Side-chain replacements in a minibinder against a LuxR family regulator

The binder covers a mostly helical surface of a LuxR family transcriptional regulator from Mycobacteriaceae, where arginines and lysines lie among aromatic and small residues. All structures and binding effects described here are computed, and none is measured.

Target sequence: MEESDALEELVRAHSDLERLTDELADARERRRTAAQRLIDGGRGTTWIAAQLGVTKQAVDGFVKYKQRKTHAEK

Starting binder, 90 residues: SIDYAKLIEGMNREELKELFAKEFSQALDAWETYMDIDPEISNKLYNVAEKFDKVYELFEKYEGDEGLEEIKKALLEALNAFAEVRKLLA

Predicted starting complex, target first:
């Protein structure tokens, strides 16, 4: 593999990592917001966990995350 | 390793709140990093966050110099719990 091809792949891969990191953050926020809407509509974290195939604690964690972050500020 | 009991012994409310805010934020950052990657670590960090939630509630309950020893005790528990999880991440 020539050096110029390796450099191009390096730069492209780094750029992809930055984009995917941003997309992950966006997806996590959408998941949290959607879960909160379901909770506001009367569903429980156990039901949501079953829909996602994760633990109840995982659901409780990402639903509480934003409020906990504000409590950790100041 | 940090001896948190010695560290916080002489702290006033403002110093305790600064330490609480810093460490709780770090615990939440760690939880976010692991939440979709490692369920065991994520669950341990969830439990750590629960202990920091209790510290927050005490800061809301008390004002001034009121309740400092109760705050110190709860904060020590949260800090030690987080330190135990950090050993697993090292």
């Amino acid at each position: 593999m020539e050096e110029s091809d390796a450099l191009e792949e390096l730069v492209r891969a780094h750029s992809d990592l930055e984009r995917l990191t941003d997309e992950l953050a966006d997806a996590r926020e959408r998941r949290r917001t959607a879960a909160q809407r379901l909770i506001d509509g009367g569903r429980g974290t156990t039901w949501i966990a079953a829909q996602l195939g994760v633990t109840k604690q995982a659901v409780d964690g990402f639903v509480k995350y934003k409020q906990r972050k504000t409590h950790a500020e100041k | 390793s940090i001896d948190y009991a010695k560290l916080i012994e002489g702290m006033n409310r403002e110093e305790l709140k600064e330490l609480f805010a810093k460490e709780f934020s770090q615990a939440l950052d760690a939880w976010e990093t692991y939440m979709d990657i490692d369920p065991e670590i994520s669950n341990k960090l969830y439990n750590v966050a629960e202990k920091f939630d209790k510290v927050y509630e005490l800061f809301e309950k008390y004002e001034g110099d009121e309740g400092l020893e109760e705050i110190k005790k709860a904060l020590l528990e949260a800090l030690n719990a987080f330190a135990e999880v950090r050993k697993l991440l090292a």

The binder meets this surface with helix 2, helix 3 and the loop between them. Each mutant is made from and compared with the parent, the best design up to that point. Target residues are labelled as such, and all others belong to the binder.

1. I37->L + N43->Q alters a loop residue with no steady target contact and a helix 3 residue that grazes target Q57. The predicted change in binding is an increase, and the mutant becomes the parent. L37 also lacks a steady contact, while Q43 packs against target Q57. The longer reach of glutamine may help, but the two replacements are not separated.

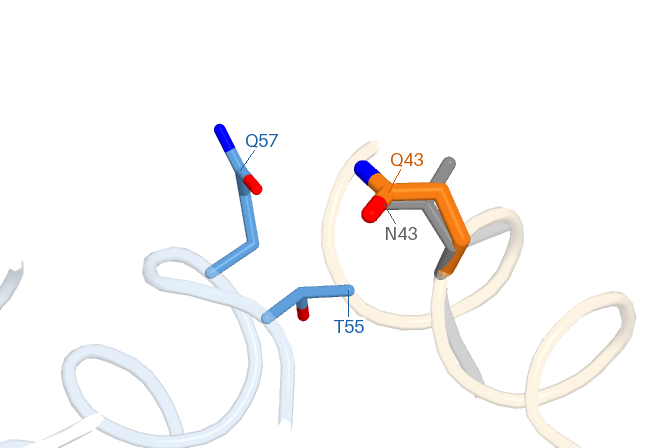
N43->Q beside target T55 and Q57, with the old side chain gray, the new one orange and target residues blue. In every panel, a dashed line is a polar contact in that particular model; the description keeps to bonds found in a majority of the models.

2. A21->F enlarges a helix 2 residue that only brushes target A72. The computed outcome is a complex of about the same stability, so the parent stays. F21 lies against target A72, E73 and K74, and F24 gains contact with target H71, but S25 loses its hydrogen bond to target K69. The gains and the loss may cancel.

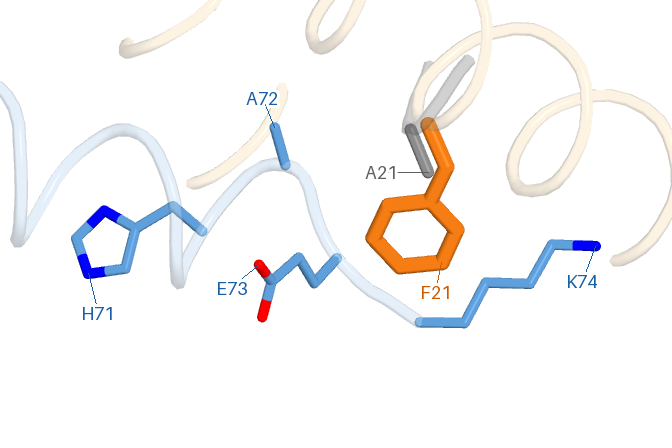
A21->F with target H71, A72, E73 and K74.

3. E32->Y replaces a helix 2 glutamate that packs against and hydrogen-bonds to target Y65 and shares a backbone hydrogen bond with target R28. As modelled, it leaves the binder holding the target more tightly, and it is kept. Y32 retains the backbone bond and the packing, gives up the bond to target Y65, and adds packing against target R28. A ring against the arginine plausibly outweighs the losses, which include M35 packing with target F62 and A49 with target R68.

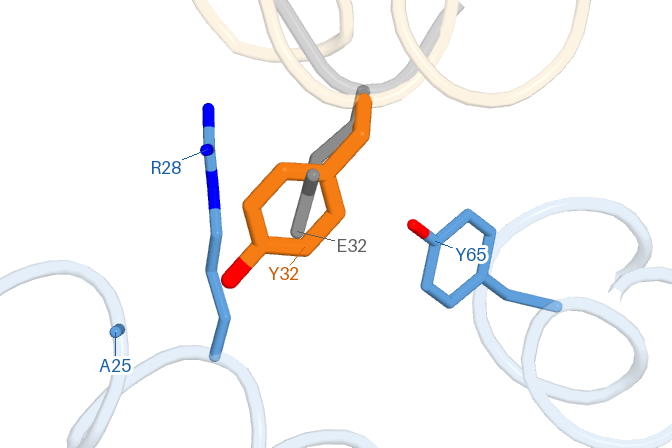
E32->Y with target A25, R28 and Y65.

4. A21->S + A49->I changes two alanines in marginal contact with target A72 and R68, respectively. Together they give an improved predicted affinity, and both are carried forward. S21 hydrogen-bonds to the backbone of target A72, and I49, on helix 3, rests against target R68. K17 gains a bond to the backbone of target K74, and L28 reaches target Y65. S25 loses its bond to target K69, while E50 loses both a salt bridge with target R68 and a repulsive approach to target D60. Either replacement could account for the gain.

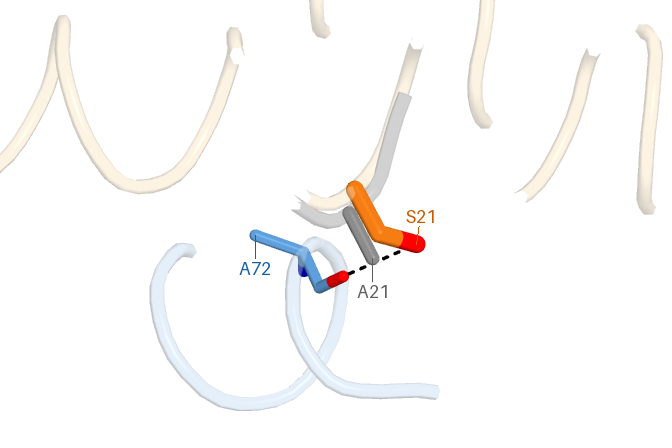
A21->S with target A72.

5. Q43->Y + Y56->T replaces a glutamine that now skims target T55 and Q57 and a helix 3 tyrosine lying against target H71. The modelled complex is far weaker than that of the parent. Y43 finds no steady contact, T56 still meets target H71, and the S25 bond to target K69 returns. Threonine may cover the histidine less well, or tyrosine may fit poorly at position 43.

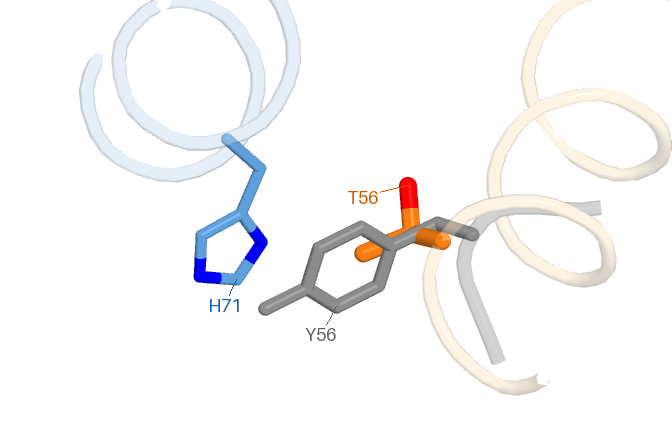
Y56->T with target H71.

6. E84->A removes a charge from helix 4, at a position with no lasting target contact. According to the prediction, the mutant binds about as well as the parent, and it is not adopted. A84 makes no steady contact either, consistent with a position outside the interface.

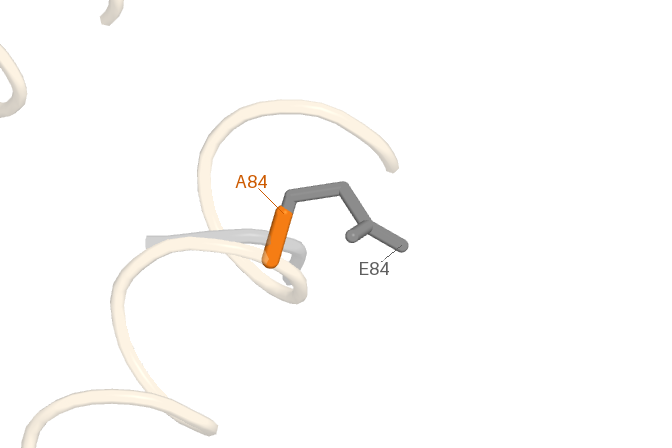
E84->A, with no target residue near enough to draw.

7. S21->N + L28->A alters the serine bonded to the backbone of target A72 and a helix 2 leucine set against target Y65, R68 and K69. The predicted change in binding is a large decrease. N21 touches target A72 without the hydrogen bond, A28 reaches only target K69, and D53 stops packing against target R68. Hydrogen bonds gained from S25 to target K69 and from D29 to target Y65 apparently cannot compensate. Lost nonpolar bulk is a likely cause, although N21 may contribute.

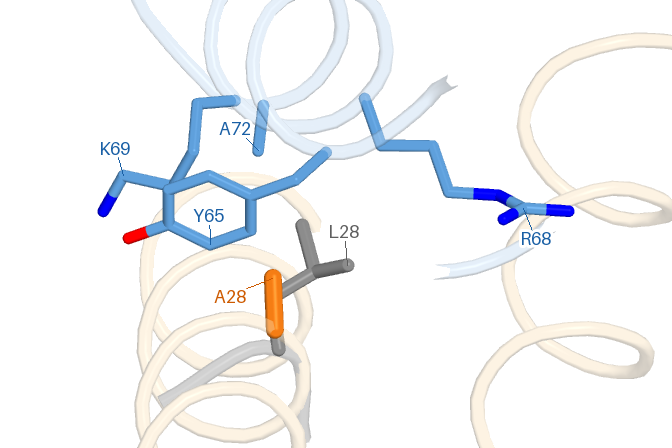
L28->A with target Y65, R68, K69 and A72.

8. D29->L + Y32->F removes a helix 2 carboxylate paired with target K69 and the hydroxyl of the ring lying against target R28 and Y65. The computed outcome is a greatly destabilized complex. The binder cannot be placed reliably, so its new contacts are unknown. Loss of the salt bridge is a plausible cause, but a role for the hydroxyl is not excluded.

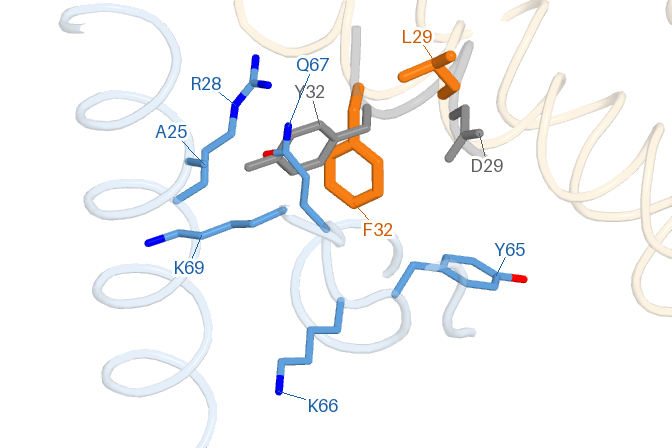
D29->L + Y32->F with target A25, R28, Y65, K66, Q67 and K69.

9. Y46->G + D53->N changes two helix 3 residues. Y46 covers target Q57, D60 and G61 and hydrogen-bonds to that aspartate, while D53 packs against and forms a salt bridge with target R68. The pair is expected to leave the binder holding the target far less tightly. G46 hardly reaches target Q57, N53 only grazes target R68, and F24 also loses that arginine. Removal of the ring and of the charge may both matter, and glycine can additionally weaken a helix.

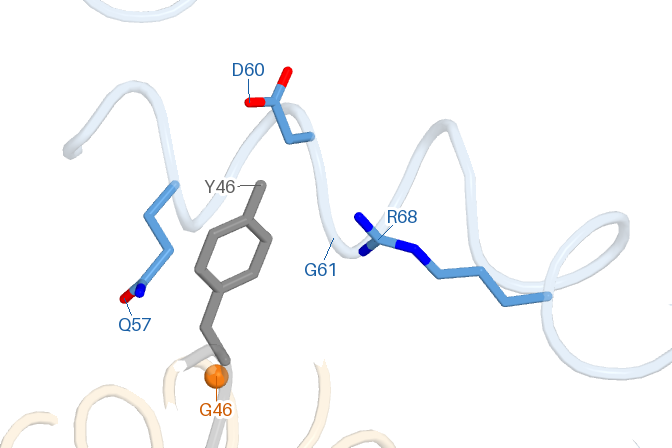
Y46->G with target Q57, D60, G61 and R68.

10. L28->E puts a charge in place of the leucine that contacts target Y65, R68 and K69. Introduced alone, it severely compromises the predicted affinity. No dependable bound arrangement emerges. Despite the nearby positive charges, this site probably presents an aromatic ring and the hydrocarbon stems of arginine and lysine, a poor setting for a carboxylate.

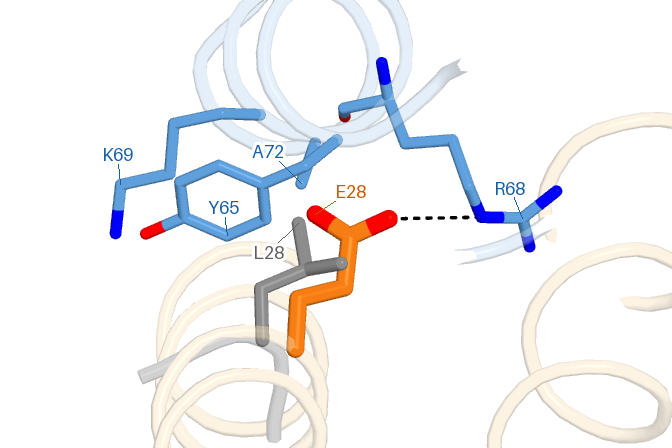
L28->E with target Y65, R68, K69 and A72.

11. L28->V shortens the same leucine, beside target Y65, R68 and K69, while keeping it nonpolar. The modelled complex is much weaker than that of the parent. V28 still meets target Y65 and K69, but neither it nor D53 packs against target R68. F24 gains target H71 and S25 bonds to target K69. Hydrophobicity alone seems insufficient without the reach of leucine.

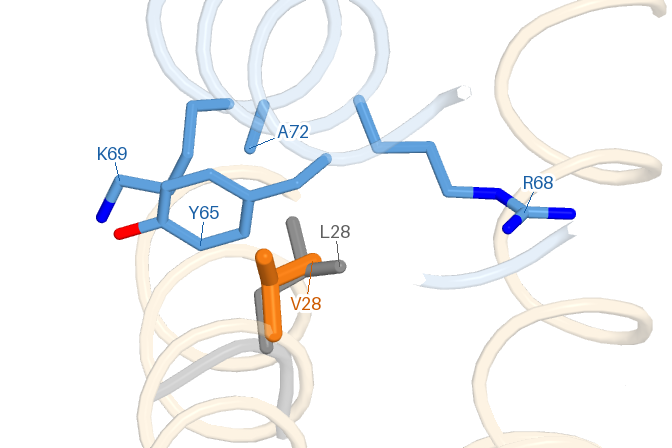
L28->V with target Y65, R68, K69 and A72.

12. W31->Y reduces a helix 2 aromatic residue that lies over target G61, F62 and Y65. According to the prediction, the mutant binds better than the parent, which it replaces. Y31 packs against target G61 only, and M35 gains a backbone hydrogen bond with target R28. The smaller ring may let the neighbouring loop settle, since its own contacts do not explain the gain.

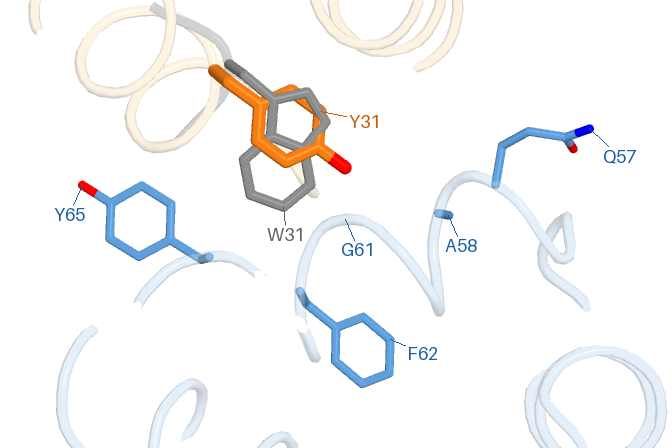
W31->Y with target Q57, A58, G61, F62 and Y65.

13. Y32->E + Q43->N restores two starting residues, removing the ring against target R28 and Y65 and the glutamine that skims target T55 and Q57. The predicted change in binding is a large decrease. E32 recovers its hydrogen bond to target Y65 but does not pack against target R28, N43 brushes target Q57, and L28 loses target Y65. This agrees with the preference for tyrosine in mutant 3, though position 43 may share responsibility.

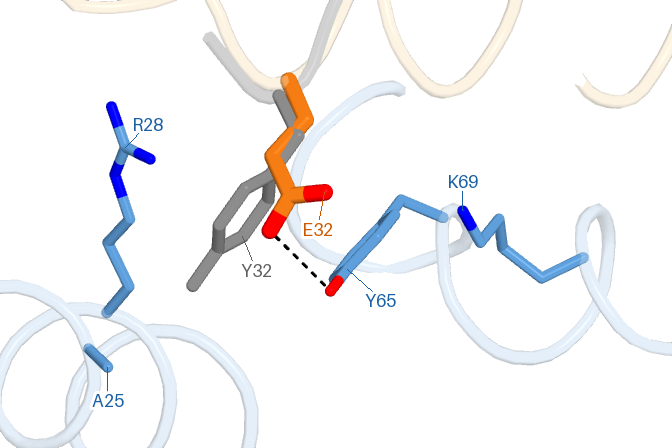
Y32->E with target A25, R28, Y65 and K69.

14. F24->V removes a helix 2 ring that rests on target R68 and A72. The computed outcome is a less stable complex. V24 keeps only target A72, and D53 loses its packing with target R68, although S25 again bonds to target K69. The phenylalanine probably helps hold the arginine against the binder.

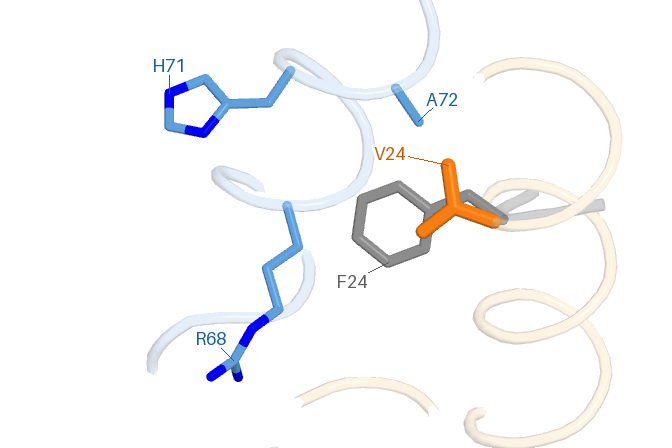
F24->V with target R68, H71 and A72.

15. D29->N + Y46->R neutralizes the partner of target K69 and replaces the ring over target Q57, D60 and G61. The mutant is expected to bind far less tightly. Its placement is too uncertain to assign contacts. Both replacements make the binder more positive against a basic surface, which may be unfavorable, but neither is tested alone.

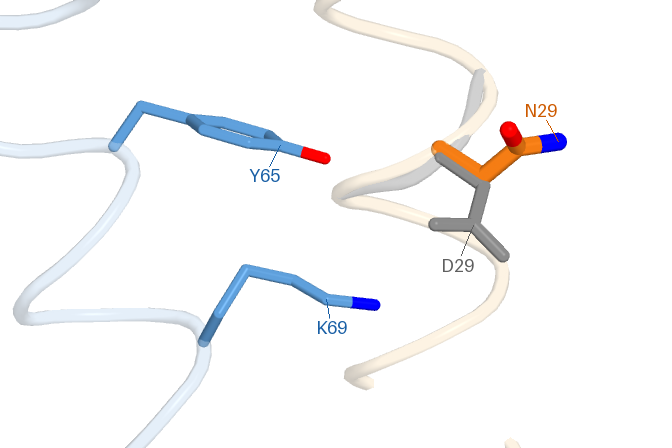
D29->N with target Y65 and K69, the mutant superimposed on the pose of the parent.

16. L28->M substitutes a flexible, unbranched side chain for the leucine against target Y65, R68 and K69. The predicted affinity is reduced, and the parent stays. M28 keeps the same partners, but F24, I49 and D53 all lose their packing with target R68. F24 now meets target H71, and E50 approaches the like charge of target D60. Methionine seems to have the reach of leucine without the shape that seats the arginine.

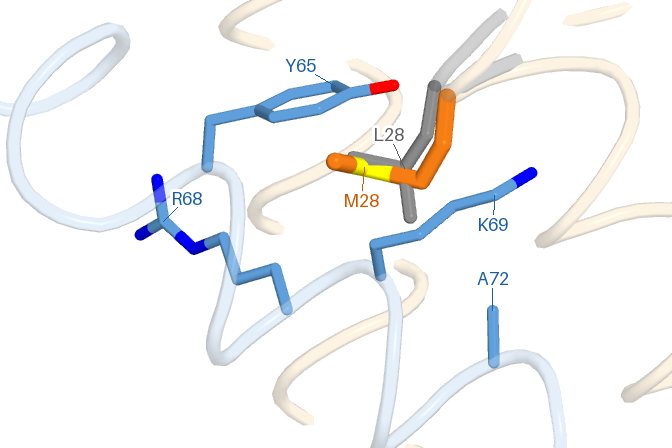
L28->M with target Y65, R68, K69 and A72.

The best design is mutant 12, which carries A21->S + W31->Y + E32->Y + I37->L + N43->Q + A49->I. It is predicted to bind far better than the starting binder, with a confidently modelled interface.

Final sequence: SIDYAKLIEGMNREELKELFSKEFSQALDAYYTYMDLDPEISQKLYNVIEKFDKVYELFEKYEGDEGLEEIKKALLEALNAFAEVRKLLA

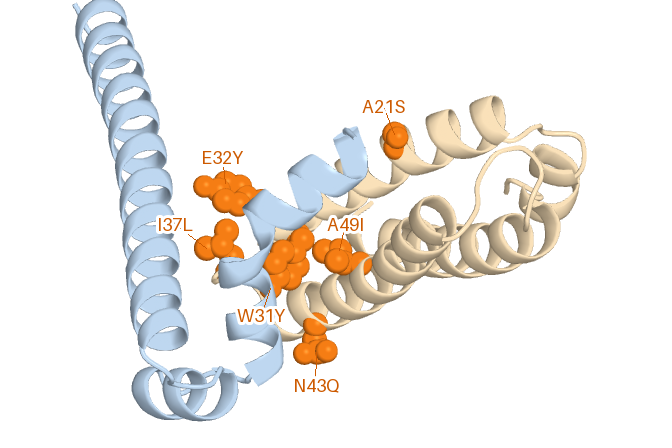
The final complex, with the target pale blue, the binder pale orange and side chains that differ from the start as orange spheres.

The predictions favor a binder that surrounds target R68 with nonpolar side chains at F24, L28 and I49 and a carboxylate at D53. Position 28 appears particularly selective, with leucine preferred to valine, glutamate and methionine. Tyrosine is favored over glutamate at 32, against target R28 and Y65, and over tryptophan at 31, against target G61. Support for S21, D29, Q43, Y46, I49, D53 and Y56 comes only from paired replacements. It suggests a small hydrogen-bonding residue at 21, acids opposite target K69 and R68, and aromatic rings over target G61 and H71. M35 and D36 also engage target R28 but are not varied.

The predictions disfavor shrinking the side chains around target R68, placing an acid at 28, and replacement pairs that remove a salt-bridging aspartate. An added contact is not enough by itself, since the S25 bond to target K69 appears in several mutants predicted to bind more weakly.